How an antibody Fv meets the F37 face of ribosomal protein uS10

How can an antibody hold a patch that is greasy in the middle and positively charged at its edges? The target is small ribosomal subunit protein uS10 from Verrucomicrobiota incertae sedis, a component of the ribosome's small subunit. Its site offers F37, M33, I26, V42 and F43 for packing, lysines K23, K38 and K44 for charge pairing, and a loop around G40 to P46 whose backbone can hydrogen-bond. A binder must bury the first group without leaving the others unsatisfied.

Structures and outcomes alike are computed: a prediction model's view of the interface, not a laboratory assay, settles each result. Residues are numbered sequentially along each chain, VH and VL. Each step alters the parent, meaning the best design so far.

Target sequence: MENSNLSKLKNKIRIILRSYHYKNIIEAVNNIMSIAFKTGSVFKGPVPLPVIKKKFAVNRSPHSDKESMDIFEIRIYKRLLDIIQPSPSTVDELKKLNLSSGVDINIII
Starting Fv, the first parent: VH: EVQLVQSGAEVKKPGESLNISCKASGYSFTLPLIAWVRQLPGKGLEWMGIIHLDDSTTRYSPSFQGQVTISADKSISTAYLQWRSLKASDSAVYYCARIEVPYAGLGLWGRGTLVTVSS VL: QSVLTQPPSVSGAPGQRVTISCAGSSSNIGAGFDVYWYQQLPGTAPKLLIYGNNRRPSGVPDRFSGSKSGTSASLAITGLQAEDEADYYCQSYDGIQKTYGVFGTGTKVTVL

This is the structural model for those sequences.
């Protein structure tokens, strides 16, 4: 019988989201939280993790090696969400979830 | 900009039905989960239940299961709290509140609907 | 049936520190669920004060702080001000009742 499988699904699922786009990561959080609610699971978080900043220096002139450089910054937004006591349908719905538009998802069981 | 607008105060007699509403306006990037919270006169907050506006999935607190009906109309972003037959003990202020990203707590509250049930 | 237990009242003079306990059980706070705190000023709707056990929403002064340990949580108010006179509620999920919210019994803070 499936009691051992059900007990494994009562653990937590940790989800780490990363995206260059703030709006996209918020939508992803909403989608995941809606899945947890619809399937009877409970969520913890979301926790806004520190923004990862990456800076690039580009010379303003290809003929000049001056200190006059443009600094560009790229921000990577991160969110941590735990789904507590996930049901089998929670896992199935998460597997179907497609966040493809610029959101990277890492699921840790 | 974002707010929950609740229907006005109600004065009712025992045995009457009632439907009070909570309309979400200014929606943007927020989780569509609306909770109902009761506050009896001079008492604390009591969780009644929560509904997902998009699919009407509803979860009730055990104390309120079967006592009220929570429903939604997603076309107008509105949640409802309904009684088939009011009791004098239903006299209270009823708040709606929304889970708000990024906090996942009840970050947005309506102003409350006062319901008075007396013979 | 589960409820989070808070003292009915606490008081302090302006500038002092007060703490509000929130006693839960193994089915709610002790199961690792987040604790939230709400402030309800007289005659108004509640306002989210603390989320995620110890985090403050924008606009909440840093004299409010939350903590969680074991099956209990605590809200501390330092530098107590007259405007802090209100009712305070903790909240968490309860895994046995399978409800998204269990409120504490509430604590009235009085500024002397």

Step 1: what do VH R59K and VL R55A do together? In CDR-H2, R59 packs on target F37, and its side chain hydrogen-bonds to the backbone of F37 and K38. In CDR-L2, R55 only grazes V47.
Result: the pair underperforms the parent in silico, so the parent stays. K59 still packs on F37 but loses both hydrogen bonds, and A55 touches nothing steadily. Lysine keeps the charge but has fewer hydrogen-bonding groups, which may explain part of the loss.

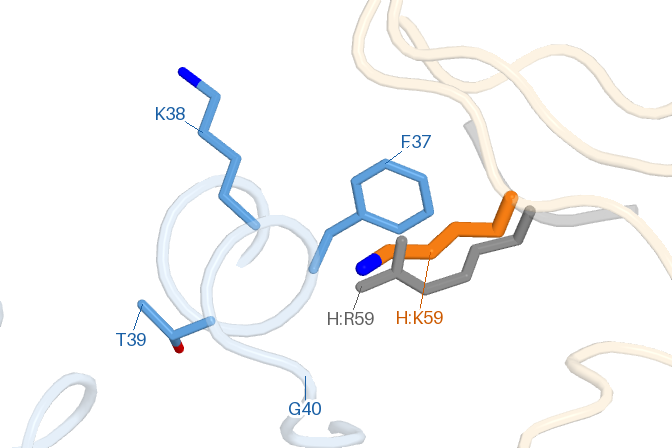
VH R59K near target F37, K38, T39 and G40; old side chain gray, new one orange, target blue. The close-ups each come from a single predicted structure, whose polar contacts are dashed; the text goes by what most predictions agree on, which may be fewer bonds.

Step 2: what does one extra carbon do in VH D55E? D55, in CDR-H2, just brushes target K38.
Result: predicted affinity is lower, and the parent is kept. E55 does form a salt bridge with K38, so the contacts don't explain the drop; the gain in charge pairing evidently isn't enough.

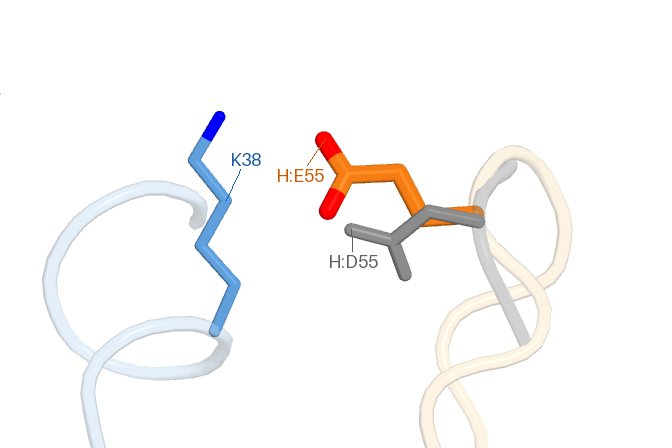
VH D55E beside target K38.

Step 3: what follows from four swaps, VH I51V and A104G with VL F33V and D34T? I51 skims F37; A104 packs on F43 and P46; F33 packs on V42 and I84; D34 packs on K44 and hydrogen-bonds through its side chain to the backbone of G45.
Result: the set is predicted to destabilize the complex, and the parent remains. V51 loses its contact, G104 makes only weak ones, V33 keeps V42 alone, and T34 keeps the G45 bond but not the K44 packing. Smaller side chains probably thin the packing, though no single swap can be blamed.

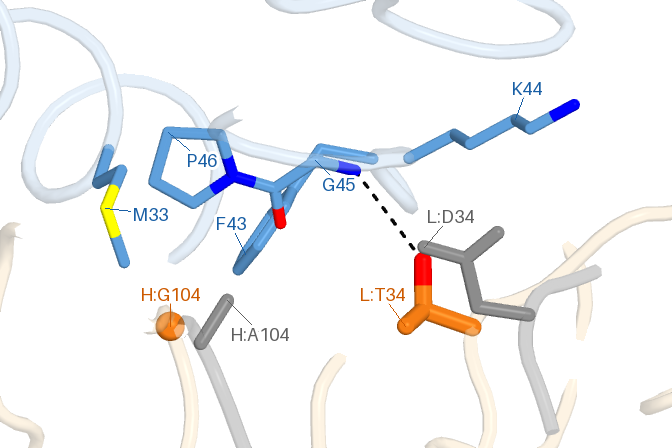
VH A104G and VL D34T near target M33, F43, K44, G45 and P46.

Step 4: can an aromatic ring replace leucine in VH L31F? L31, in CDR-H1, packs on N30 and M33.
Result: predicted affinity is about unchanged, so the parent is retained. F31 packs on the same two residues, while nearby F29 loses its backbone hydrogen bond to N30. One greasy side chain seems to serve about as well as the other.

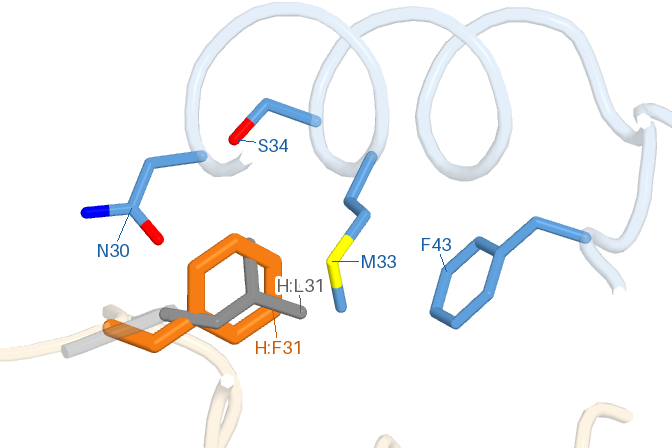
VH L31F near target N30, M33, S34 and F43.

Step 5: what if a large aromatic gives way to a small polar residue, VL Y93N? Y93, in CDR-L3, packs on V42.
Result: the swap outperforms the parent in silico and becomes the new parent. N93 only grazes F43, but VH R59 now packs on G40 and hydrogen-bonds to the backbone of S41, and VL I96 packs on L6. The smaller side chain may let its neighbors settle closer.

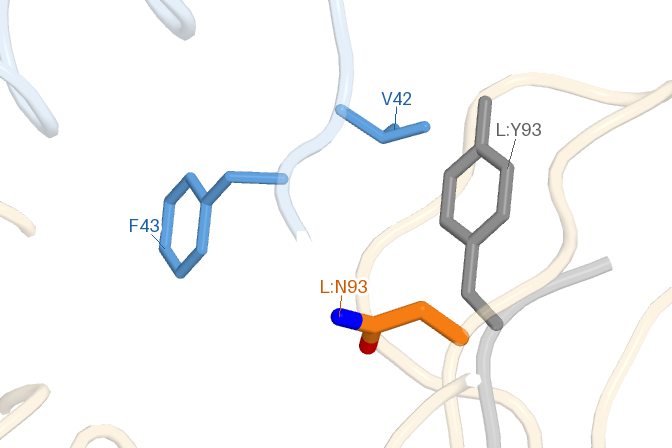
VL Y93N near target V42 and F43.

Step 6: what do VH D54A and VL R55P do? D54 has no steady target contact; R55 packs on P48.
Result: the pair is predicted to destabilize the complex, and the parent stays. Neither new residue holds a steady contact, and VH F29 loses its backbone bond to N30. Proline's shorter side chain probably can't reach as arginine does, but the swaps aren't separated.

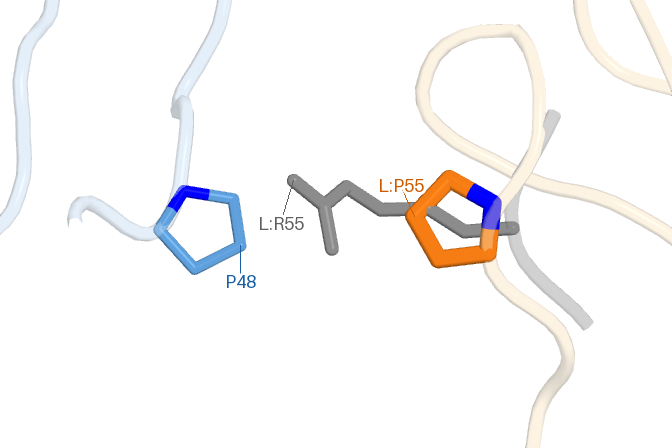
VL R55P beside target P48.

Step 7: does trading a hydroxyl for a greasy branch matter in VL T99I? T99, in CDR-L3, lightly touches V42.
Result: predicted affinity is essentially the same, and the parent is unchanged. I99 touches V42 just as lightly, although VH R59 loses its bond to S41. A residue this marginal to the interface probably has little influence.

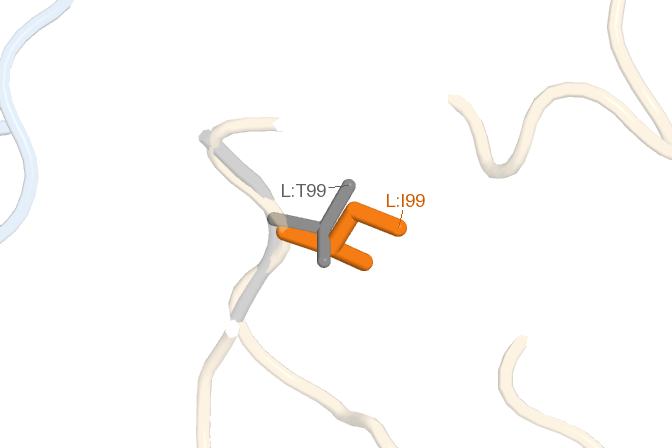
VL T99I, with no target residue close enough to be drawn.

Step 8: what does reversing a charge do in VL D34K? D34's side chain hydrogen-bonds to the backbone of G45.
Result: this one underperforms in silico, leaving the parent in place. K34 merely grazes G45 and V47, and the hydrogen bond is gone. A positive charge is likely a poor match for a region that already holds target K44.

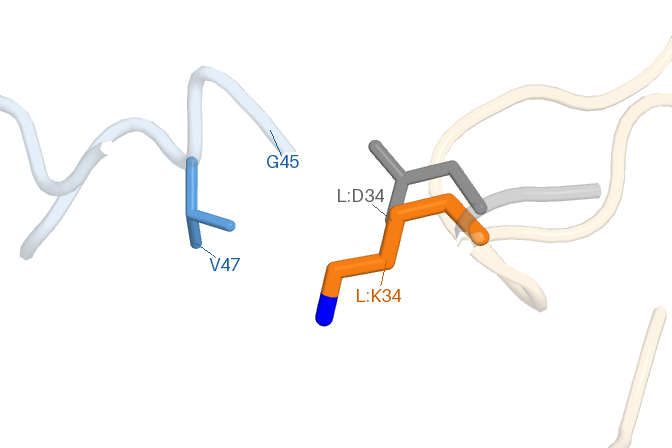
VL D34K near target G45 and V47.

Step 9: what happens with VH L33S, I51N and R59I plus VL G32L? L33 packs on F37, and I51 skims it. R59 packs on F37 and G40 and hydrogen-bonds to the backbone of F37 and S41. G32 skims K44.
Result: predicted affinity is far lower, and the parent stays. The model no longer places the antibody with confidence, so no new contacts can be read. Isoleucine can't form arginine's side-chain hydrogen bonds, a plausible contributor among four swaps.

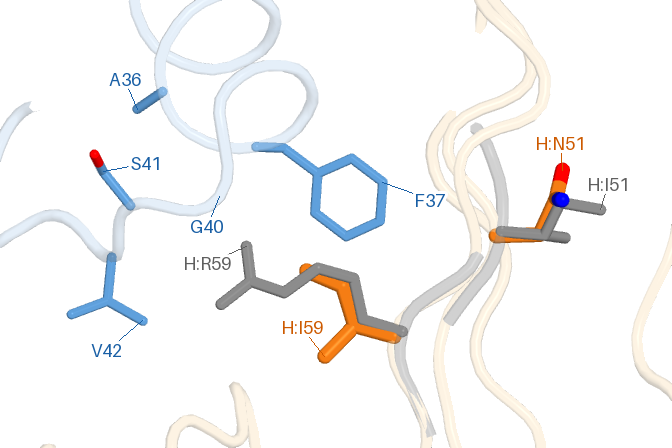
VH R59I and I51N, laid onto the earlier design's pose, near target A36, F37, G40, S41 and V42.

Step 10: what do VH I50L and Y103N bring? I50, in CDR-H2, packs on F37; Y103, in CDR-H3, has no steady target contact.
Result: the pair is predicted to stabilize the complex and becomes the parent. L50 still packs on F37, N103 brushes P46, and A104 now packs on F43, while F29 loses its contacts with K23 and N30. Leucine preserves the greasy contact, but the gain can't be assigned to either swap.

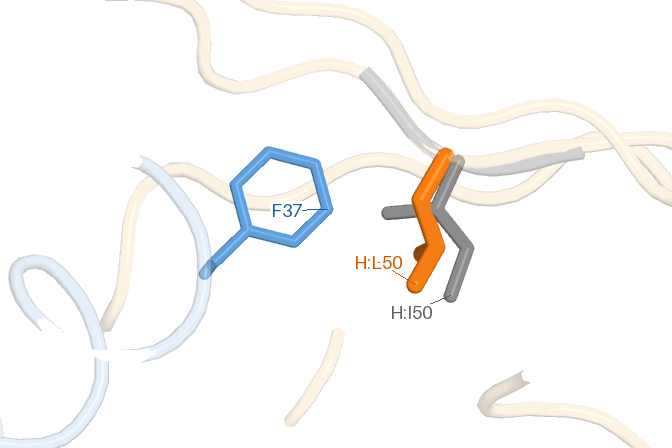
VH I50L beside target F37.

Step 11: what do VH F29L and T58A do with VL G32F and G95L? F29 grazes E27, T58 grazes F37, G32 grazes K44, and G95 makes a backbone hydrogen bond to Q85.
Result: the set underperforms by a wide margin in silico, so the parent holds. L29 and A58 lose their contacts, F32 still only grazes K44, and L95 packs on I84 and Q85 without the hydrogen bond. Side chains added at two glycines may crowd the light-chain loops.

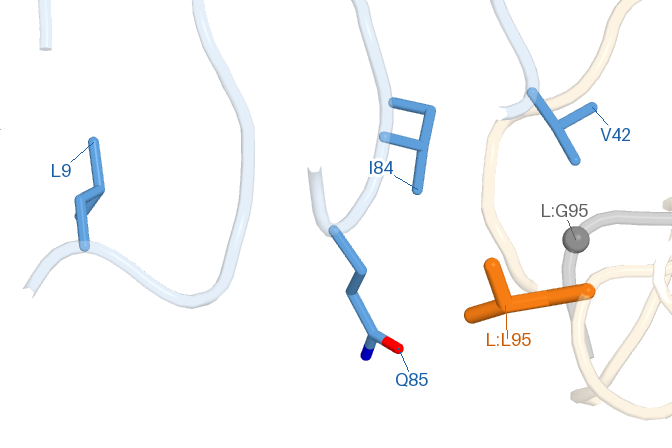
VL G95L near target L9, V42, I84 and Q85.

Step 12: what do VH H52W and R59D do? H52 hydrogen-bonds to S34 and packs on S34, F37 and K38. R59 packs on F37 and G40 and bonds to the backbone of F37 and S41.
Result: the complex is predicted to be strongly destabilized, and the parent is kept. Again no confident placement emerges, so the new contacts are unknown. Aspartate is shorter than arginine and oppositely charged, so it probably can't do the same job; tryptophan's share is unresolved.

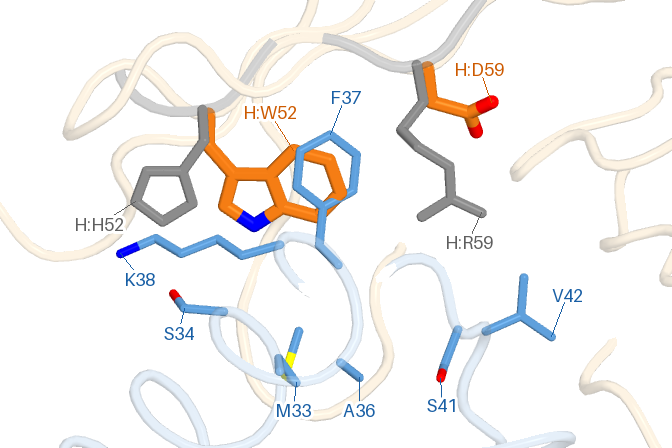
VH H52W and R59D, laid onto the earlier design's pose, near target M33, S34, A36, F37, K38, S41 and V42.

Step 13: what if VH L31D and D55N come together? L31 packs on N30, M33 and S34; D55 forms a salt bridge with K38.
Result: predicted affinity barely moves, and the parent remains. Neither new residue makes a steady contact, and H52 loses its bond to S34. R59 gains hydrogen bonds to the backbone of A36 and G40, which may offset the losses.

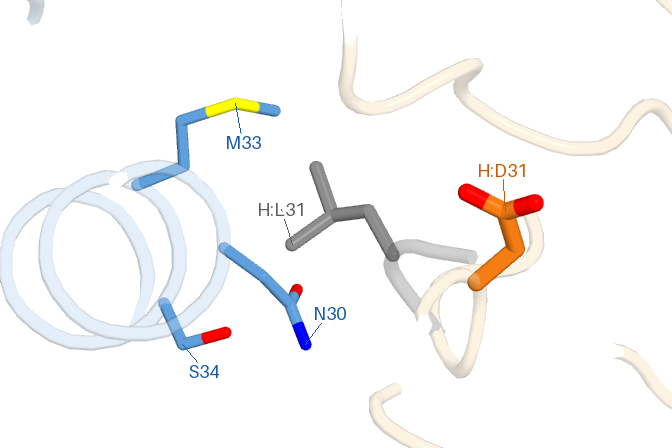
VH L31D near target N30, M33 and S34.

Step 14: what does a bulky aromatic do in VL N93W? N93 only grazes F43.
Result: it underperforms the parent in silico and is not carried forward. W93 packs on V42, yet VH R59 loses its bond to S41 and VL A31 its backbone bond to K44. The bulk may push neighboring contacts out of place.

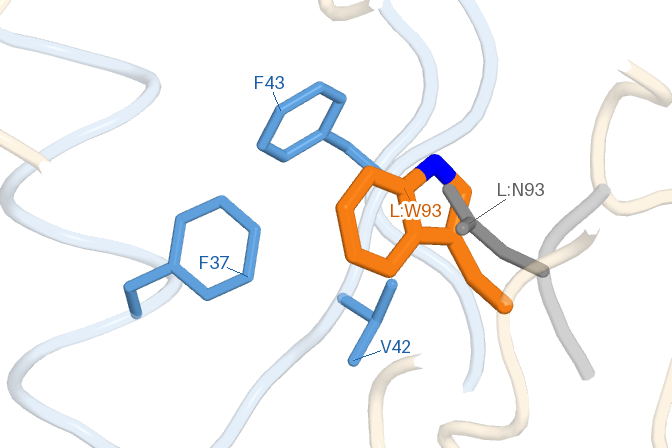
VL N93W near target F37, V42 and F43.

Step 15: what do VH Y27S, L31Y and I99L do with VL T99I? Y27 has no steady contact; L31 packs on N30, M33 and S34; VH I99 skims M33, and VL T99 skims V42.
Result: predicted affinity is higher, and this becomes the parent. S27 stays clear of the target, Y31 only grazes I26, and L99 and I99 touch as lightly as before. Meanwhile VH P32 packs on N30 and V101 on M33. These neighbors may compensate for L31's lost packing, but the credit can't be divided.

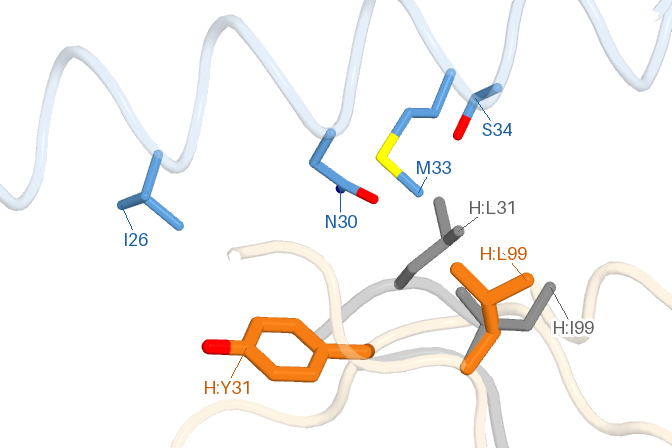
VH L31Y and I99L near target I26, N30, M33 and S34.

Step 16: what do VH H52W and VL G32E, I96L and K98Y do? H52 hydrogen-bonds to S34 and packs on S34, F37 and K38. G32 grazes K44, I96 packs on N5 and L9, and K98 packs on Q85.
Result: predicted affinity is much lower, so the parent stands. W52 keeps the packing but loses the S34 bond. E32 gains a salt bridge with K44, L96 keeps its contacts, and Y98 hydrogen-bonds to Q85. Tryptophan's size may disturb its surroundings: P32 and V101 lose packing nearby.

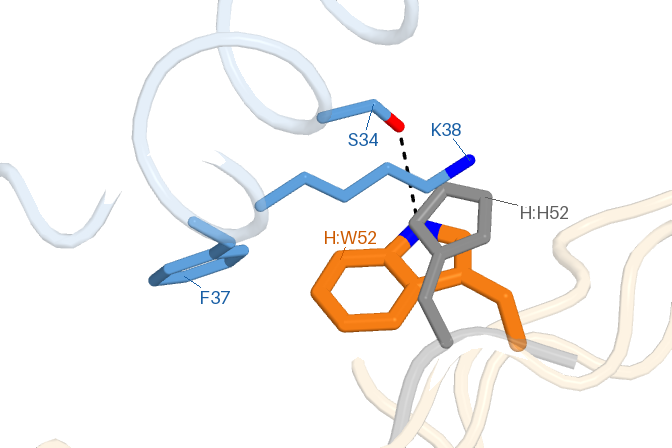
VH H52W near target S34, F37 and K38.

Which design finishes best? It is the parent from step 15, which outperforms the starting Fv by a wide margin in silico. It carries VH Y27S, L31Y, I50L, I99L and Y103N, with VL Y93N and T99I.
Final Fv: VH: EVQLVQSGAEVKKPGESLNISCKASGSSFTYPLIAWVRQLPGKGLEWMGLIHLDDSTTRYSPSFQGQVTISADKSISTAYLQWRSLKASDSAVYYCARLEVPNAGLGLWGRGTLVTVSS VL: QSVLTQPPSVSGAPGQRVTISCAGSSSNIGAGFDVYWYQQLPGTAPKLLIYGNNRRPSGVPDRFSGSKSGTSASLAITGLQAEDEADYYCQSNDGIQKIYGVFGTGTKVTVL

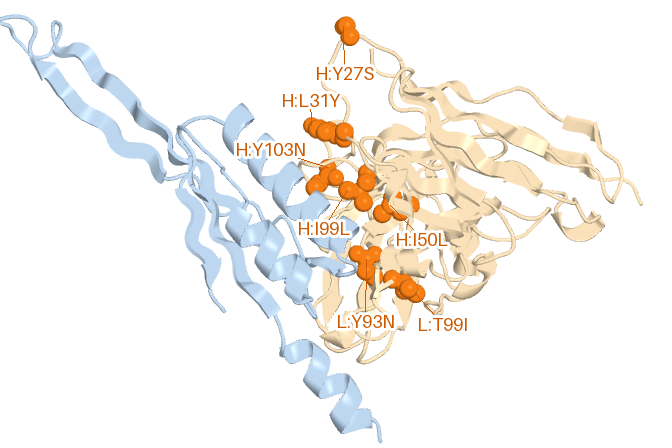
The whole final complex, target pale blue and binder pale orange, with side chains that differ from the start as orange spheres.

What does this target want from a binder? The predictions favor a greasy VH surface against F37, with L33 and L50 packing there and V101 covering I26, V29, N30 and M33. They favor arginine at VH 59, which combines packing with hydrogen bonds to the target's backbone; lysine, isoleucine and aspartate all accompany losses, though always alongside other swaps. Histidine at VH 52 looks worth keeping, since both sets containing tryptophan fare far worse.

On the light chain, a small polar residue suits position 93: asparagine improves on tyrosine, and tryptophan reverses the benefit. Aspartate suits position 34, where lysine alone does harm. Glycine at VL 32 is the cautious choice, because every set that replaces it falls far behind, though none isolates it. VH 31 is forgiving, and VL 99 tolerates isoleucine. Avoid judging a swap by one new contact: D55E gains a salt bridge, N93W gains packing, and both are predicted to weaken binding.